The target is a LacI family transcriptional regulator from Pseudomonadota.

Target sequence: MGNSKRIFMQAMVAGALSIAGTASIAQSTFPEKPVKVVVPFSPGGSFDVIARHISNGLGKLWGQPIVIENRAGAGGNIGAQNVINRPGDGYTLLFWGDGVLANPLLFPKPPFNAIEDLSGVALVATAPQVLVSGENSSLKTMTDVLKSEQPLNYGTAGSGSPGHLAAELMKRQGAKQLTHIPYRGGGPALADLMGGQIQLVSTGLPATISLIRSGRIHAIAITSKERLASFPEVPTVGETLKGYEVDTWFGFMTPKDTPIEIREKIASDIAKVLSDSKLRKELSNSGFEVKTSTPNELDAKMAKDLEFWKELVEKSGANAK

Starting binder: MDEELIKKALDFLYDEIEELEKNAEKMSEEERDAMEEEVSFDAATILKFLGFLKKLDEEEKKK

Predicted structure:
Amino acid sequence: MGNSKRIFMQAMVAGALSIAGTASIAQSTFPEKPVKVVVPFSPGGSFDVIARHISNGLGKLWGQPIVIENRAGAGGNIGAQNVINRPGDGYTLLFWGDGVLANPLLFPKPPFNAIEDLSGVALVATAPQVLVSGENSSLKTMTDVLKSEQPLNYGTAGSGSPGHLAAELMKRQGAKQLTHIPYRGGGPALADLMGGQIQLVSTGLPATISLIRSGRIHAIAITSKERLASFPEVPTVGETLKGYEVDTWFGFMTPKDTPIEIREKIASDIAKVLSDSKLRKELSNSGFEVKTSTPNELDAKMAKDLEFWKELVEKSGANAK
Amino acid sequence: MDEELIKKALDFLYDEIEELEKNAEKMSEEERDAMEEEVSFDAATILKFLGFLKKLDEEEKKK
């Protein structure tokens, strides 16, 4: 009689411990239904392509469909607002980048605030700017640019464009001979570079990657922290100009009230997908550097970047009008 | 900080937005969508470069 009651009591205690273990397993059952990924731009662009590659891997890992919804409009703000209005349960994700912080502030009445309305899941990629020369140019390295005794005309997509800022910061750090020639878009600038009318172009790496690979232009340096794996021969600007690093990021986000445990599960599974060497190679070949992050790392990055952007717009007096 | 460079950067972004708004009905869907994506990249990239400029200015003041 006593032994039977002790065995029964031990089974009851073991059952209680199993219930606690079931709670841990319950976190690992996410997702148990299809997950939606909102991409705030049209199919076929950079955001769409990256999101589809990662979602294909996640779908296989989860055994659940990943439904990509392209919701373009208002520079991405329409798609972001769609996600913000969803339950914070992990079944609706936003895939965007730094633009989620900046684009709302370009409107007189910002439709949302990214750090108040969204939570980070994972950073997945970055993209740099690149300084390029023509196929037959004697300008091959950042040192060649710094040592030039002759004016170096560099083309960009226009005055104040990202390429213009990139090269002006190189000029501030010693590339004194850089002379800006603004174009109406990167395409006309690259055409004049290839025609020999100008010496350099400063623009986004992804827009130039096919011309670089075909040898029609030469990549002098990229603005990322580290070299791209598929272009190990292209140095960073920072290897010559100490401290120079500028990247933009791509990442997944959720509605603000999404539990950290769900966000950590998704981030961990994204990191598993991104460990695939074929996927990493494909992204690198397209001019993107694969990254991973925790939810807290992306949250901190978003908060820091938003405060700076707000300060900049307020001090410039250029906001709203 | 270089106030003129900052102004040029913000003018560039607002000019892109204005072109979108002015020409939205004349653009094909593909053209409009490509320009919206480009504005997103440009805004983010400009933010990062201006952040780097601020960092350089702060380091110069400490010297």

All structures and binding effects described here are computed, not measured.

Problem: What does A9E+F12V+L56H do to the starting binder?

Solution: The modelled interaction gets much weaker, so the starting design remains the incumbent, the best so far. In that design, binder A9 sits against target L165, F12 against target G158, G160 and S161, and L56 against target R172 and Q173. The variant cannot be placed reliably. A charge beside leucine or the loss of the ring may hurt, but the effects cannot be separated.

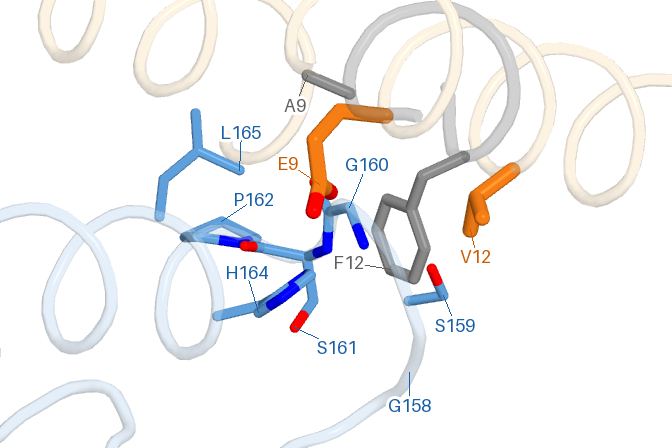
F12V and A9E overlaid on the earlier pose, with old side chains gray, new ones orange, and target residues including G160, S161 and L165 blue. The close-ups each come from a single predicted structure, whose polar contacts are dashed; only those that persist from model to model count as bonds in the text.

Problem: How does L47M, in the binder's second helix, fare?

Solution: It makes the modelled interaction much stronger and becomes the incumbent. Leucine touches target F308 and W309. Methionine gives up F308, keeps W309 and reaches D98, L101, A102 and D305, suggesting that a longer, flexible, unbranched chain fits this pocket better.

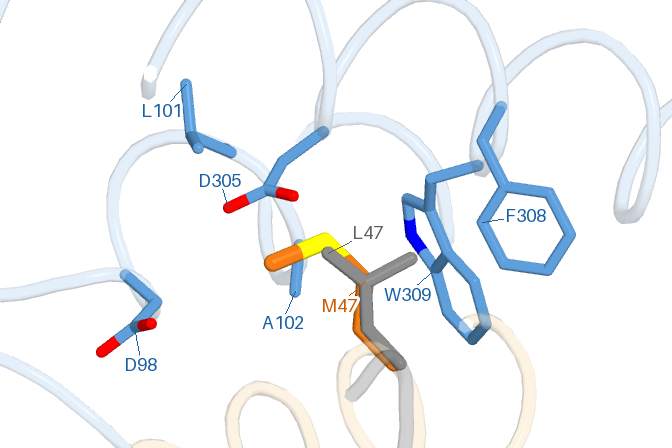
L47M among target D98, L101, A102, D305, F308 and W309.

Problem: What follows from D42E+I46T+K48R?

Solution: Predicted strength is about the same, and the incumbent stays. Binder E42 keeps the contact with target P162, while T46 loses P162 but retains L165. Like lysine, R48 forms salt bridges to target D98 and D305 and lies near the positive K301. Its added contacts with target V246, D247 and T248 bring no net gain in this combination.

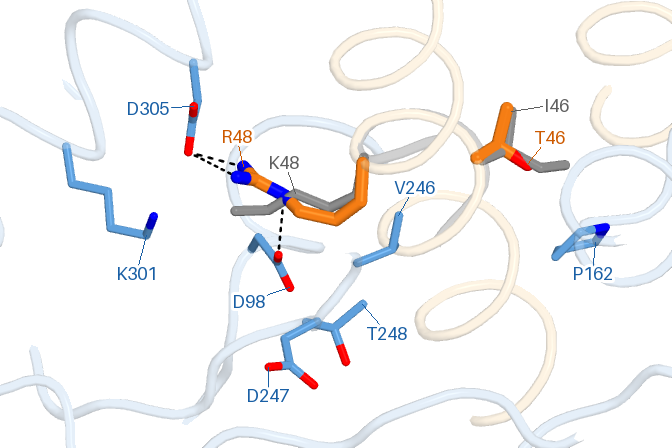
K48R and I46T with target D98, P162, D247, K301 and D305.

Problem: What happens with F12L, in the first helix?

Solution: The modelled interaction weakens, so F12 is kept. The binder's phenylalanine covers target G160, S161 and P162, whereas leucine misses P162. A broad, flat ring probably suits this glycine-rich stretch, where backbone supplies much of the surface.

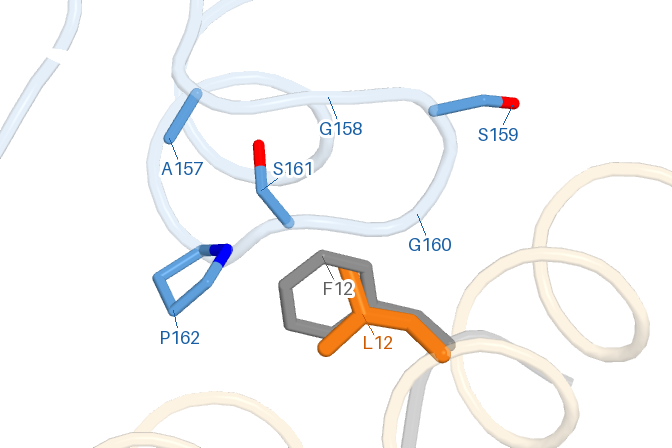
F12L beside the target stretch from A157 to P162.

Problem: How does the binder respond to E36D+F41M+G51I?

Solution: The modelled interaction strengthens, and all three mutations are carried forward. At binder position 36, hydrogen bonding shifts from the backbone of target G73 and A74 to that of G75. M41 keeps target F47 but lacks the old ring's contacts with S46 and F250. Where G51 only grazes target F308, isoleucine rests against both F308 and D305. Filling that space with a residue that also suits a helix better may help, though no variant isolates it.

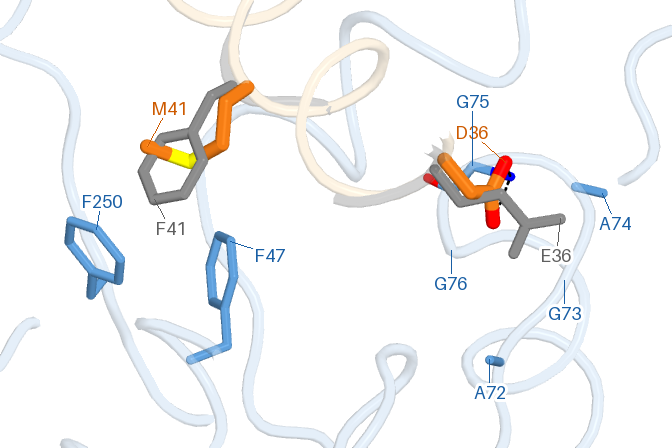
E36D and F41M with target F47, G73, A74, G75 and F250.

Problem: What is the effect of K7L+K8R+E37L+M41V?

Solution: This variant is set aside because its modelled interaction is weaker. Binder L37 still touches target F41 and F47, but cannot make glutamate's hydrogen bond to the S46 backbone. The shorter V41 hardly reaches target F47. Binder positions 7 and 8 remain peripheral, so the losses at 37 and 41 are the likelier causes.

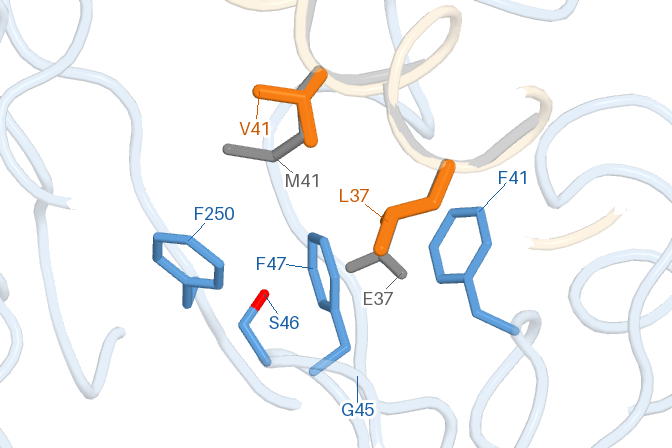
E37L and M41V near target F41, S46, F47 and F250.

Problem: What does D42I do on its own?

Solution: It weakens the modelled interaction, and D42 stays. Either side chain touches target P162, so that contact does not explain the result. Elsewhere, binder S40 loses its hydrogen bond to target W96, T45 loses target Q129, and L50 loses target L165. The branched isoleucine may shift how the helix sits.

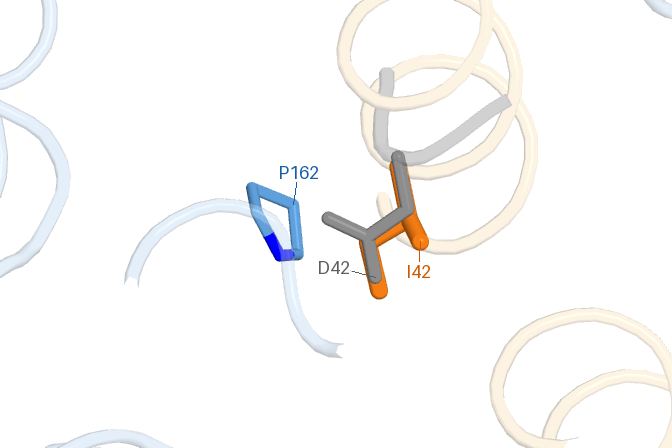
D42I next to target P162.

Problem: What comes of M1D+D11L+D42T+A44L?

Solution: The predicted interaction is far weaker, with no dependable placement, and the incumbent holds. Beforehand, binder M1 touches target F308, D42 touches target P162, A44 lies against target D98, and D11 has no steady partner. Leucine may crowd the space around position 44, and threonine, like isoleucine, puts a branch close to the backbone at 42. Neither is tested alone.

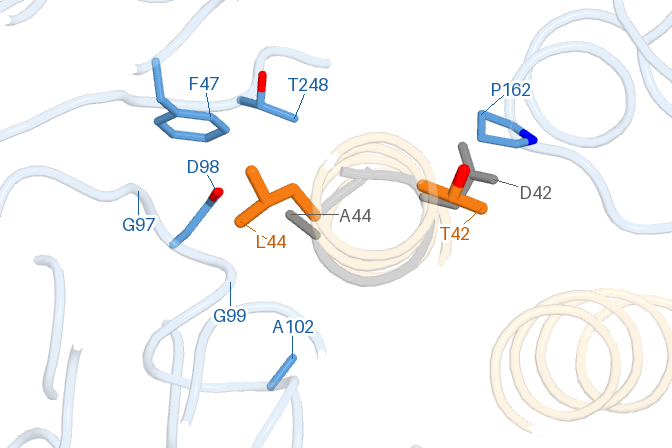
A44L and D42T with target D98, G99, A102, P162 and T248.

Problem: How does I46V compare with the incumbent?

Solution: The modelled interaction is essentially unchanged, and the mutation is not adopted here. Valine meets target P162 and L165 just as isoleucine does, so the extra carbon appears dispensable.

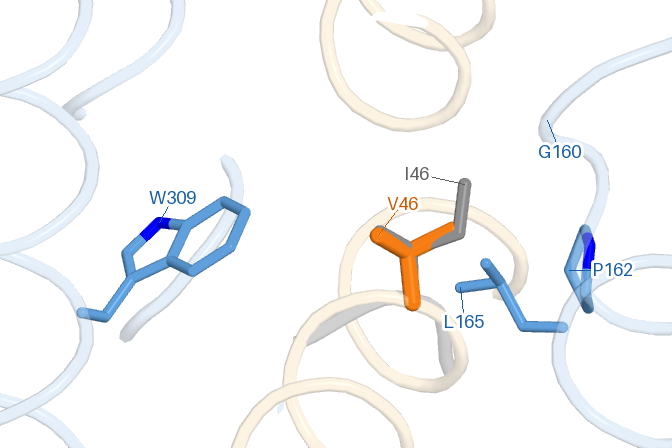
I46V with target G160, P162, L165 and W309.

Problem: Where does D36E+K48G+I51Q lead?

Solution: Computed strength stays about level, leaving the incumbent in place. Binder E36 hydrogen-bonds to the backbone of target A74 instead of G75. G48 gives up the salt bridges to target D98 and D305, but also removes a positive charge near K301. Binder Q51 keeps target F308 and hydrogen-bonds to D305. Gains and losses may cancel, or the salt bridges may be worth little overall.

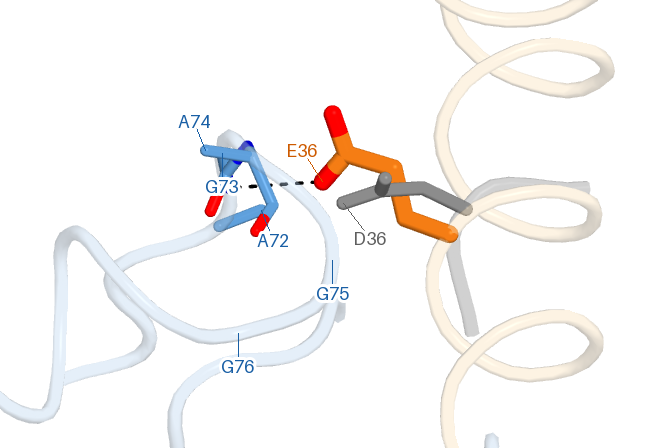
D36E beside the target loop from A72 to G76.

Problem: What does K8L+M47R+L56V+D57L do?

Solution: A much weaker modelled interaction rules it out, and its position on the target is uncertain. In the incumbent, binder M47 nestles among target D98, L101, A102 and W309, a largely nonpolar pocket that probably suits arginine poorly. D57L removes the acid that pairs with target R172, L56V shortens a side chain touching target L169 and Q173, and K8L alters a marginal contact. The blame may be shared.

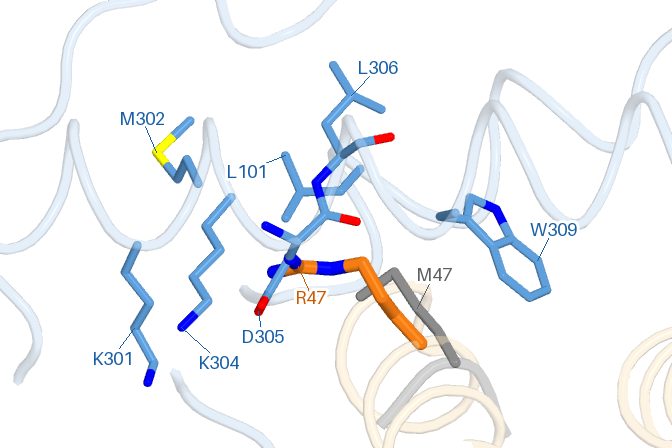
M47R overlaid on the earlier pose, with target L101, K301, D305 and W309.

Problem: How does K7R+D11P+F12W+F52L turn out?

Solution: The modelled interaction gets far weaker, and the variant, which has no trustworthy docked structure, is dropped. Binder K7 and D11 have no steady target contacts to lose, but proline at 11 may disrupt the first helix. Tryptophan may also be too large where F12 meets target G160, S161 and P162. F52L replaces a ring lying against target L169, G243, Y244 and V246, with an effect that cannot be read separately.

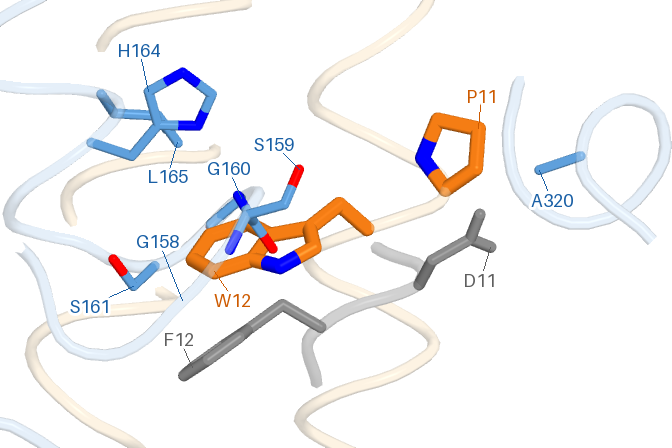
F12W and D11P overlaid on the earlier pose, near target G158, G160, S161 and H164.

Problem: What results from I6V+I46V+K48Q+F52L?

Solution: The modelled interaction gets stronger, making this variant the incumbent. Binder Q48 replaces the salt bridges to target D98 and D305 with hydrogen bonds, keeping both partners without a like charge near K301. V6 retains target L312, V46 adds target W309, and L52 keeps target L169, Y244 and V246 while losing G243. Since I46V alone is neutral, relief of repulsion at 48 is a plausible contributor, but the gain belongs to the whole set.

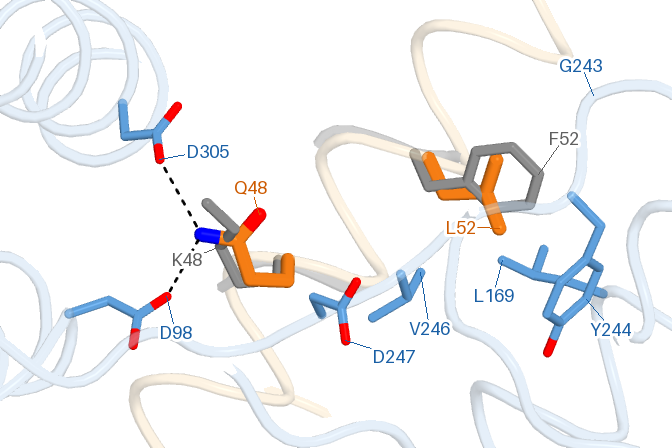
K48Q and F52L with target D98, L169, Y244, V246 and D305.

Problem: What happens with K8L+A43W+L50W?

Solution: The modelled interaction becomes much weaker, and the incumbent stands. Binder position 43 trades target A102 for L106 and W309. W50 loses target L165 but adds E311, K315 and a hydrogen bond to the F308 backbone, while L8 stays marginal. Meanwhile binder M1, L10 and L13 lose target F308, W309 and L106, respectively. The bulky rings seem to gain their contacts by displacing neighbours.

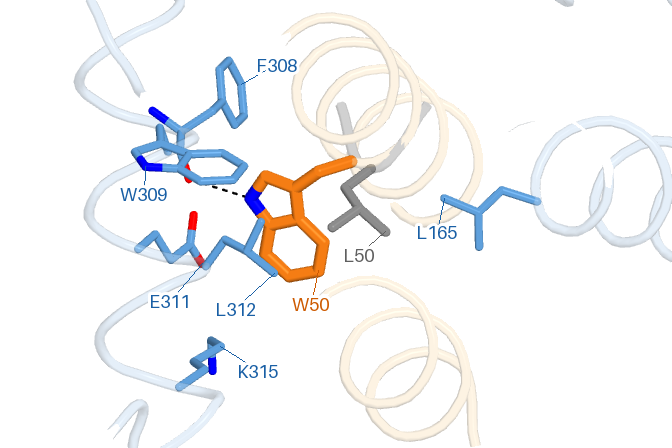
L50W among target L165, F308, W309, E311, L312 and K315.

The best design overall carries I6V+E36D+F41M+I46V+L47M+K48Q+G51I+F52L. Its interface is confidently predicted, and its modelled interaction is much stronger than that of the starting binder.

Final binder: MDEELVKKALDFLYDEIEELEKNAEKMSEEERDAMDEEVSMDAATVMQFLILLKKLDEEEKKK

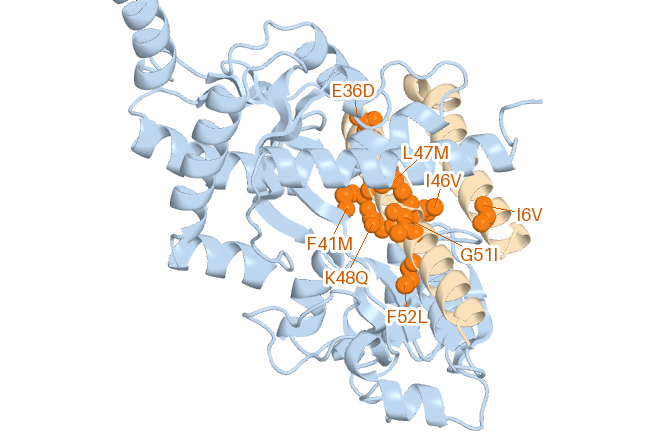
The final complex, with the target pale blue, the binder pale orange and the mutated side chains as orange spheres.

For this target, the predictions favor a second helix with well-fitted nonpolar side chains. The clearest preference is methionine at binder position 47, reaching target L101, A102 and W309. Around it, binder V46, F49, L50, I51 and L52 cover target L165, L169, Y244, V246 and F308. On the first helix, phenylalanine is preferred at 12, against the target's glycine-rich loop.

The favored polar contacts join binder D36 and E37 to target backbone, S40 to target W96, and D57 and E60 to target R172, though none of these residues is varied alone. An acidic residue suits binder position 42, and neutral glutamine at 48 can engage target D98 and D305. The predictions argue against leucine at 12 and isoleucine at 42. With less certainty, because the mutations come in groups, they also discourage proline within the first helix, charge at 9 or 47, loss of hydrogen bonding at 37, and added bulk at 43, 44 or 50.